The target here is the TfoX C-terminal domain-containing protein from Alienimonas, possibly one domain of a longer protein. TfoX proteins are best known as regulators of DNA uptake in bacteria. The binder is a 93-residue helical minibinder. Every structure and every outcome below was computed; nothing was tested at the bench.

Target sequence: MSDLATLPHLDETAVRLLKKAGIDSAAALREAGAADAFNAVKAHGLQPSEDLLWAIEGALTGTEPHDLSADRRNDLLHQTGELLS

Starting binder sequence: SSEEIIRRIVQEAAELIRRIPASREMRRLFYFTMAEIMSRPGNLSPELRAEIRRFLSELLEILEREGERFSPELRRAFRRVLRRLLREIERAR

The starting binder used its first two helices to contact the target. The site was a mix of small, polar and charged residues: the target's D36 gave it an acidic spot, N39 and A40 followed, then K42, A43, H44 and G45, with G22 and Q79 at the edges. On binder helix 2, R28 formed a salt bridge with D36, Y31 sat against N39 and A40, F32 covered Q79, A35 fitted against N39 and K42, and M38 lay on A43 and G45. On binder helix 1, A14 met H44 and R18 met G22.

### Trial 1: Y31F and M34A

Measured against the starting design, this pair of changes was predicted to bind more weakly, so the start remained the current lead. Both positions are on binder helix 2. Y31 had rested on the target's N39 and A40, while M34 only grazed A43. The model gave no reliable placement for the variant, so its new contacts are unknown. One possible factor is size: alanine is much smaller than methionine and offers less surface. The two changes came together, so neither can be blamed alone.

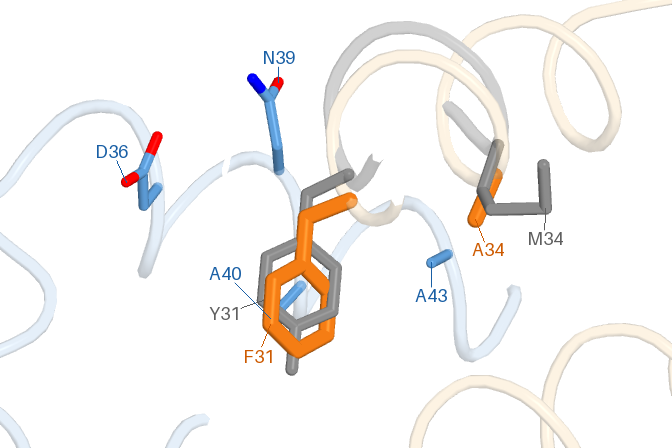
Close-up of Y31F and M34A, with the old side chains in gray, the new ones in orange and the target's D36, N39, A40 and A43 in blue. Dashes in these pictures mark polar contacts in a single prediction; the text counts only contacts that most of the models share.

### Trial 2: M26F and Y31F

This combination was expected to be a weaker binder than the current lead, and it was dropped. Binder M26, on helix 2, had no lasting contact with the target, whereas Y31 covered the target's N39 and A40. Once again the variant's placement was too uncertain to read. Y31F removes a hydroxyl group, and losing that polarity may have mattered, but M26F changed at the same time and the contacts do not settle the question.

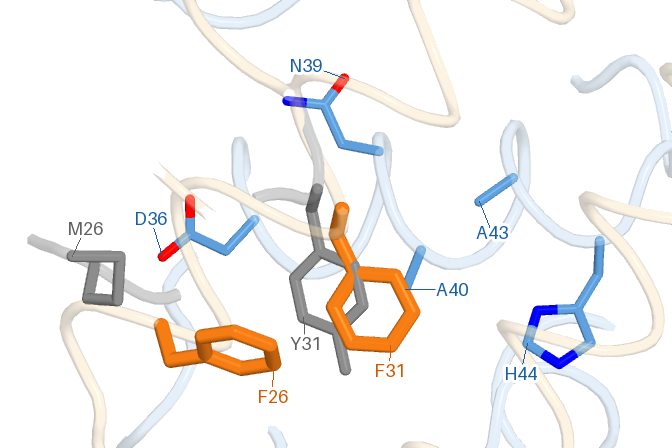
Close-up of M26F and Y31F beside the target's D36, N39, A40, A43 and H44.

### Trial 3: V10G, Q11Y and M34F

The three changes together were computed to be unfavorable, and the starting design stayed in place. Binder V10 and Q11 are on helix 1 and M34 is on helix 2. All three had made only light contact around the target's A43, with Q11 also brushing H44 and G45. No trustworthy position emerged for the replacements. Two of them, tyrosine and phenylalanine, are bulkier than what they replaced, so crowding near A43 is a reasonable guess, though V10G could also have contributed.

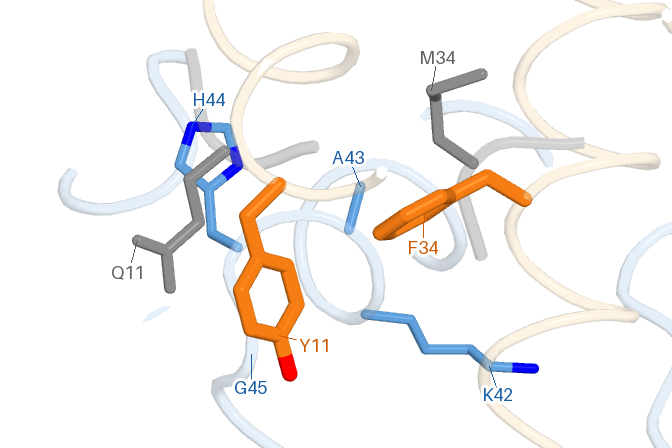
Close-up of Q11Y and M34F near the target's K42, A43, H44 and G45.

### Trial 4: Y31F and E36Q

Here the design was predicted to bind more tightly than the start, and it became the current lead, carrying F31 and Q36 forward. F31 still covered the target's N39 and A40, perhaps because phenylalanine keeps tyrosine's aromatic ring. Binder E36 had made no lasting contact, but Q36 lightly touched the target's K42, T80, G81 and L84. The unchanged F32 also gained contact with G81. Y31F had been part of two weaker combinations, so its effect appears to depend on its partners, and the improvement belongs to the pair.

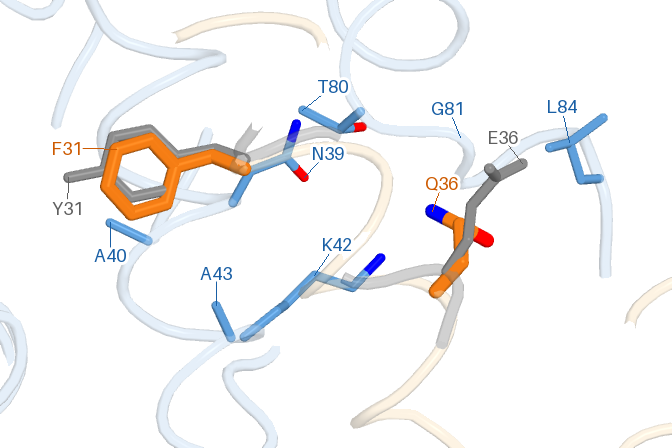
Close-up of Y31F and E36Q with the target's N39, A40, K42, A43, T80, G81 and L84.

### Trial 5: R18K, R24I and M38L

These changes were expected to reduce affinity by a large margin, and the current lead was kept. In that lead, binder R18 hydrogen-bonded to the backbone of the target's A21 and to H44, R24 lightly touched E31 and A32, and M38 covered A43. The variant's own contacts could not be read with confidence. R24I swaps a positive charge near the acidic E31 for a greasy side chain, which may have hurt. R18K and M38L changed contacting residues too, so the damage cannot be divided among the three.

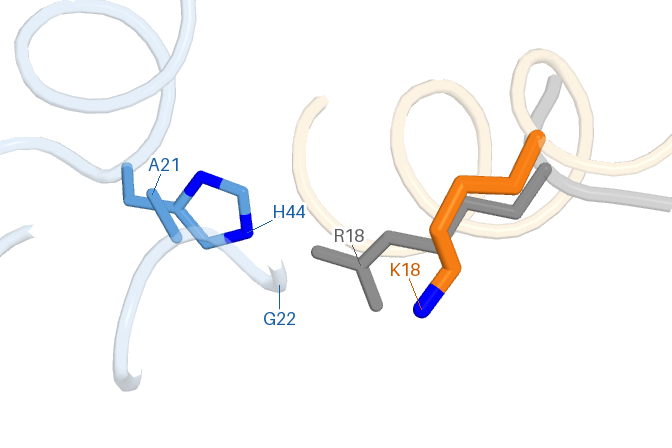
Close-up of R18K, with the variant laid onto the earlier design's pose, beside the target's A21, G22 and H44.

### Trial 6: A14G and F32W

The double change was predicted to be deleterious, and the lead did not move. Binder A14, on helix 1, had no lasting contact before or after. On helix 2, F32 had covered the target's T80 and G81; W32 covered those two and reached Q79 and L84 as well. More contact therefore came with a weaker prediction. The contacts do not explain this result, and it is a useful reminder that a larger footprint is no guarantee of a better design.

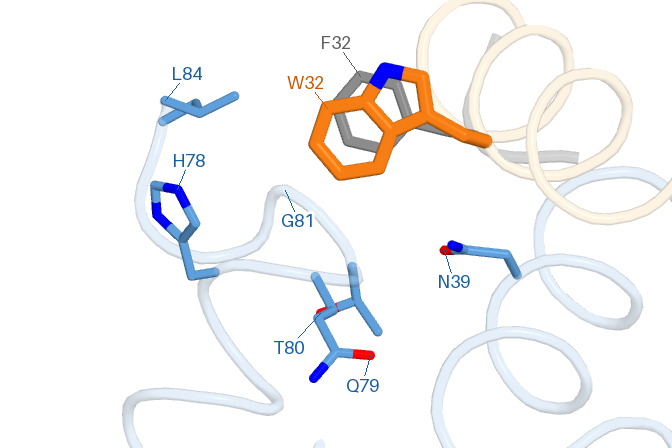
Close-up of F32W among the target's N39, H78, Q79, T80, G81 and L84.

### Trial 7: A35S and Q36R

Compared with the current lead, the variant was computed to be unfavorable and was set aside. Binder A35 had fitted against the target's N39 and K42, and its neighbor Q36 had touched K42, T80, G81 and L84 lightly. The model did not place the new side chains reliably. Q36R brings a positive charge close to the target's positively charged K42, so repulsion is a plausible contributor. The share due to A35S is unknown.

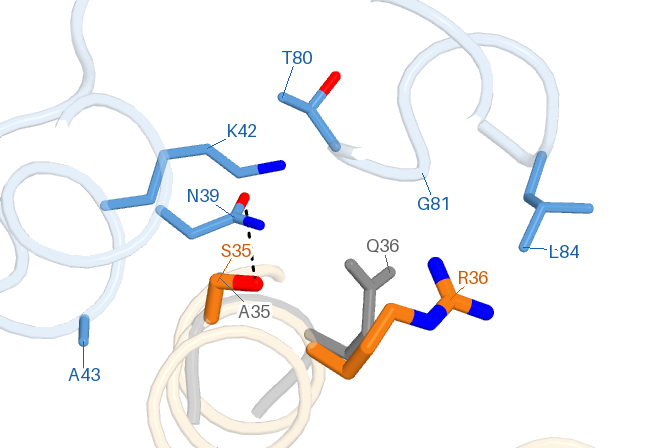
Close-up of A35S and Q36R with the target's N39, K42, A43, T80, G81 and L84.

### Trial 8: R28E, F32N and Q36W

This set was expected to be a far weaker binder, leaving the lead unchanged. All three positions are on the face of helix 2 that meets the target. R28 had held a salt bridge with the target's D36, F32 had covered T80 and G81, and Q36 had made light contacts around K42 and the T80 to L84 stretch. The replacement contacts were not resolved. R28E places a negative charge where a positive one had faced an acidic residue, so lost attraction is a likely part of the problem, alongside two other disruptive changes.

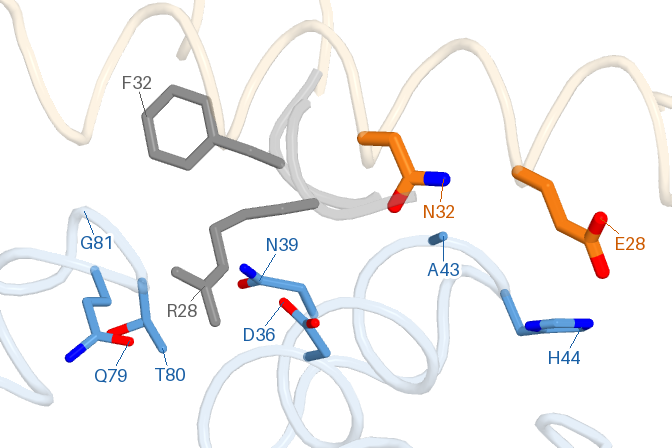
Close-up of R28E and F32N near the target's D36, N39, A43, H44, Q79, T80 and G81.

### Trial 9: M38A, P46E and R84E

Together these changes were predicted to bind much more weakly, and they were not kept. Only binder M38, on helix 2, had contacted the target, where it covered A43. P46 on helix 3 and R84 on helix 4 had no lasting contact. The variant's interface could not be modelled confidently. M38A trades a long, greasy side chain for a short one, so lost coverage of A43 may be involved, but the other two changes could have acted indirectly.

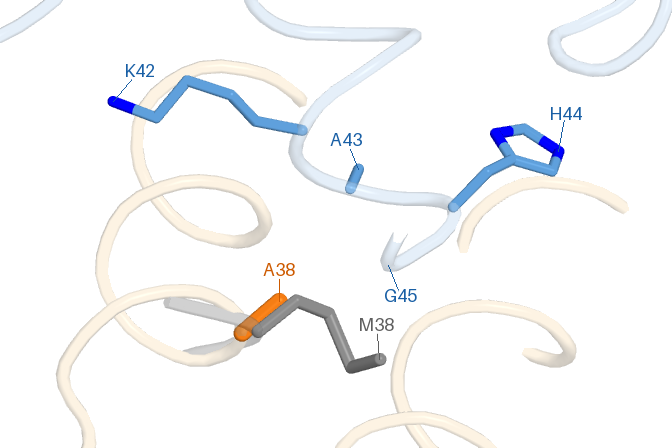
Close-up of M38A beside the target's K42, A43, H44 and G45.

### Trial 10: M26F, M34A and R84E

This time the combination was expected to enhance affinity, and the variant became the current lead with F26, A34 and E84 in place. F26 and E84 made no lasting contact with the target, just like the residues they replaced. A34 still sat against the target's A43, as M34 had. Elsewhere, binder A14 now met H44 and F31 also reached A43. The smaller alanine may have made room for F31 there. All three changes had appeared in weaker combinations, so the background they were placed in seems to matter, and none can be credited singly.

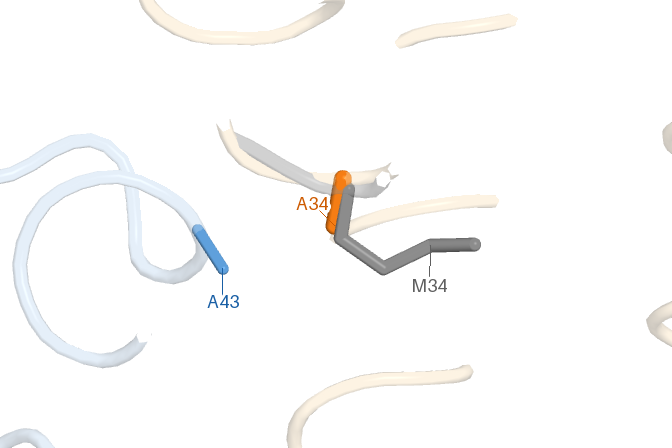
Close-up of M34A beside the target's A43.

### Trial 11: F32L and A34G

Against the new lead, this pair was computed to be strongly unfavorable, and it was rejected. F32 had covered the target's Q79, T80 and G81; L32 touched them, and N39, only lightly. A34 had sat against A43, and G34 merely brushed it. Binder F31 also lost its contact with A43, and Q36 lost a hydrogen bond to the backbone of T80. Both new side chains are smaller, which fits the thinner interface, although the two effects cannot be separated.

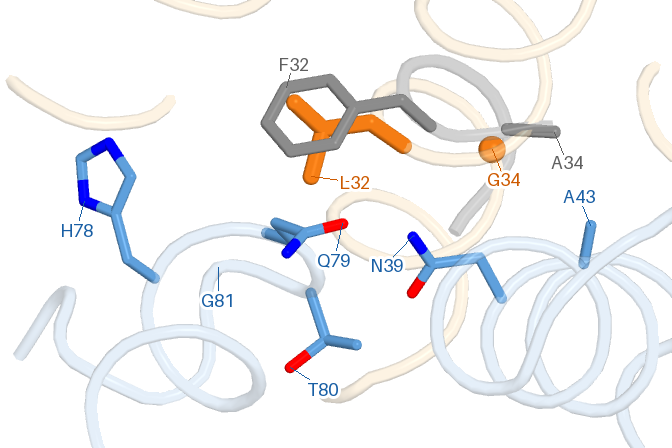
Close-up of F32L and A34G with the target's N39, A43, H78, Q79, T80 and G81.

### Trial 12: A14Q and R28Y

The outcome was a large predicted loss of binding, so the lead stood. Binder A14 had rested against the target's H44 from helix 1, while R28 had covered D36 and formed a salt bridge with it. No dependable arrangement was found for the variant. R28Y removes the positive charge that paired with D36, a sensible partial explanation. A14Q also put a larger, polar side chain at a contact point, and its contribution is unknown.

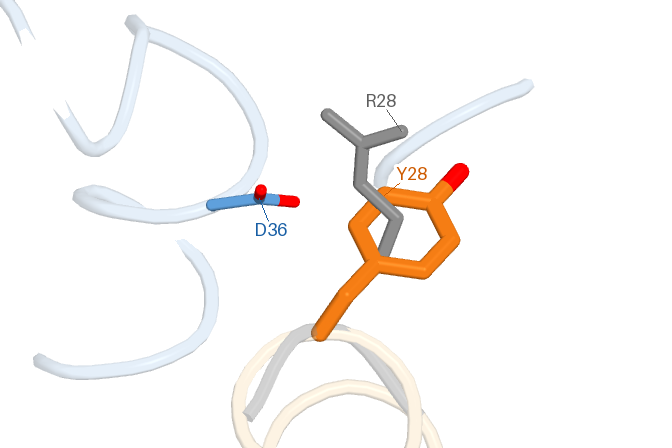
Close-up of R28Y, with the variant laid onto the earlier design's pose, beside the target's D36.

### Trial 13: Q36L and S39Y

Both changes are on helix 2, and together they were predicted to be highly deleterious; the lead was retained. Binder Q36 had hydrogen-bonded to the backbone of the target's T80, and S39 had lightly touched K42. The variant's contacts remained unclear. Leucine's side chain cannot form hydrogen bonds, so Q36L would give up that link to T80. S39Y added considerable bulk at the same time, which leaves the cause open.

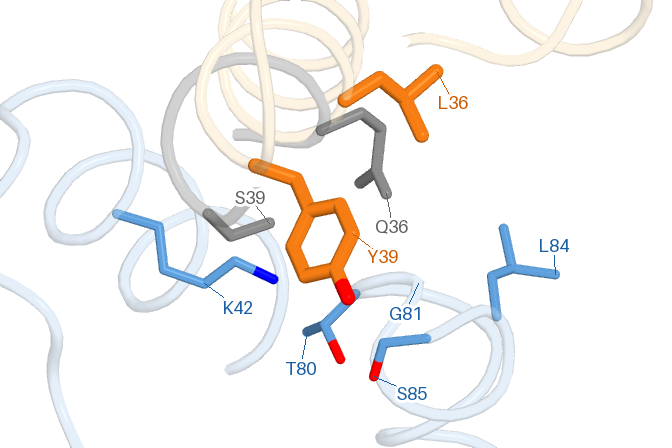
Close-up of Q36L and S39Y, with the variant laid onto the earlier design's pose, near the target's K42, T80, G81, L84 and S85.

### Trial 14: R18Y, F31T and A35Y

This triple change was expected to be a far weaker binder than the lead, which was kept. Binder R18 had rested on the target's G22, F31 had covered N39, A40 and A43, and A35 had fitted against N39 and K42. The model could not place the new side chains with confidence. F31T swaps a broad aromatic ring for a small, partly polar side chain, which may have uncovered that central patch. With two other contact positions altered, this is only part of a possible account.

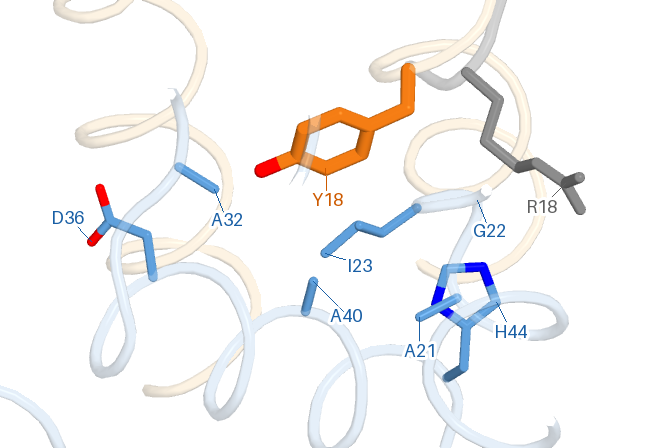
Close-up of R18Y with the target's A21, G22, I23, A32, D36, A40 and H44.

### Trial 15: P41A and R80L

The pair was predicted to bind much more tightly than the lead and replaced it, bringing in A41 and L80. Binder position 41, in the loop after helix 2, had no lasting contact before or after. On helix 4, R80 had none either, but L80 lightly touched the target's G22 and H44. The whole binder shifted on the target. R27 gained hydrogen bonds to the backbone of E31 and A32 and rested on A32, while A14 lost H44, R18 lost G22 and F31 lost A43. R27's new polar contacts may have outweighed those losses, but which change caused the shift is unresolved.

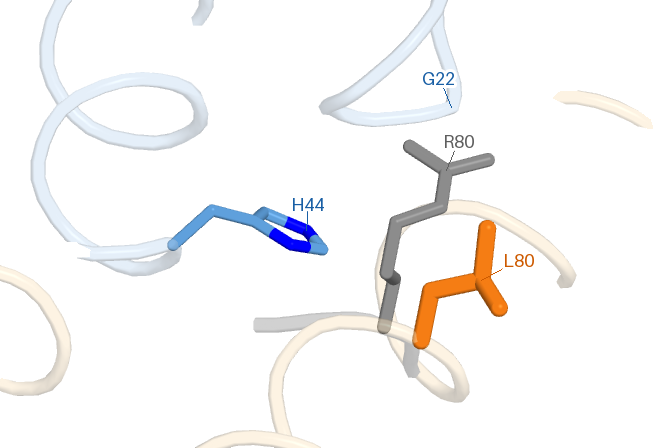
Close-up of R80L, with the old binder laid onto the new pose, beside the target's G22 and H44.

### Trial 16: R27K, Q36Y and F70Y

Relative to the shifted lead, these changes were computed to be very unfavorable, and none was carried forward. Binder R27 had hydrogen-bonded to the backbone of the target's E31 and A32 and formed a salt bridge with D36. Q36 had made light contacts from K42 to L84, and F70, in the loop before helix 4, had brushed E31. The variant gave no clear picture of its interface. Lysine keeps arginine's positive charge but has fewer hydrogen-bonding groups, so R27K may have weakened that network. The other two changes blur the reading.

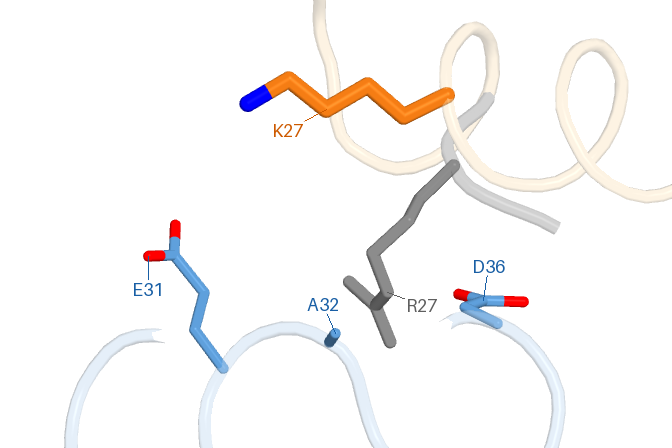
Close-up of R27K beside the target's E31, A32 and D36.

### Trial 17: A34F and A35G

The last pair was expected to reduce affinity sharply, so the design from trial 15 remained the lead. F34 covered the target's A43 more fully than A34 had, but G35 only lightly touched N39, K42 and A43, where A35 had fitted firmly against the first two. The binder shifted again: A14 regained H44, R18 hydrogen-bonded to the backbone of the target's K20, and Q36 hydrogen-bonded to K42. R27, however, lost its contacts with E31 and A32. The larger phenylalanine may have pushed the binder out of its preferred placement, though A35G could equally have helped.

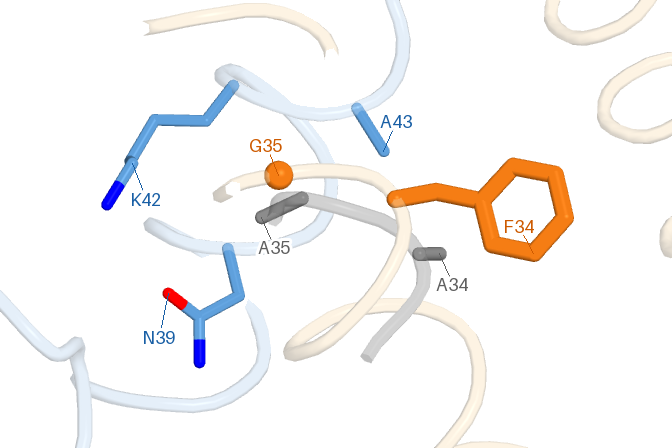
Close-up of A34F and A35G near the target's N39, K42 and A43.

### The best design and what the target wants

The overall best was the design from trial 15, predicted to bind far more tightly than the start. It carries M26F, Y31F, M34A, E36Q, P41A, R80L and R84E.

Final binder sequence: SSEEIIRRIVQEAAELIRRIPASREFRRLFFFTAAQIMSRAGNLSPELRAEIRRFLSELLEILEREGERFSPELRRAFRLVLRELLREIERAR

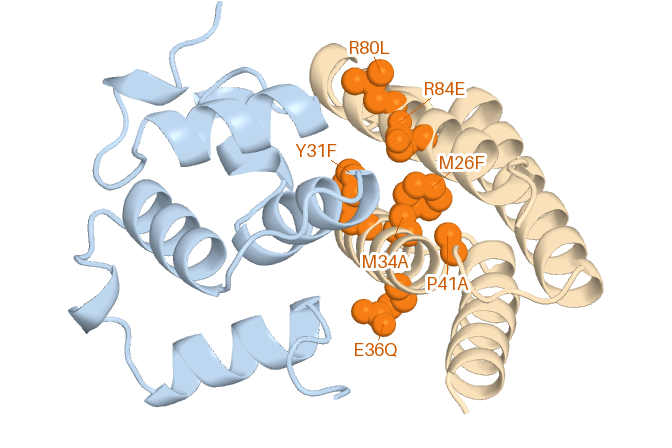
The whole final complex, with the target in pale blue, the binder in pale orange and the side chains that differ from the start shown as orange spheres.

The predictions favor a binder whose helix 2 carries most of the interface, with helix 4 in support. Every trial combined changes, so these lessons describe patterns, not isolated effects.

At the acidic end of the site, arginine looks best at binder positions 27 and 28. In the final model both form salt bridges with the target's D36, and R27 also bonds to the backbone of E31 and A32. Lysine at 27, and glutamate or tyrosine at 28, appeared only in much weaker designs.

In the middle, an aromatic residue at 31 suits the patch around N39 and A40, and phenylalanine at 32 suits Q79, T80 and G81. Threonine at 31 and leucine, asparagine or tryptophan at 32 all came with weaker predictions. Alanine is the safest choice at 35, where serine, glycine and tyrosine each accompanied a loss. Alanine also served well at 34 once F31 and Q36 were present, while glycine and phenylalanine did not.

Glutamine at 36 is worth keeping, since arginine, tryptophan, leucine and tyrosine all appeared in weaker variants. So is methionine at 38, which covers A43, H44 and G45 in the final model; leucine and alanine there accompanied large losses.

On helix 4, L74, A77, V81 and E84 contact the target, E73 hydrogen-bonds to S25, and S71, just before the helix, bonds to E31. Apart from position 84, these were never varied, so their importance is untested. What to avoid is clearer: removing positive charge near D36, shrinking the aromatic residues, and adding bulk where alanine fits closely. Even then, a change should be judged in its background, because several that failed in one combination were part of a better one later.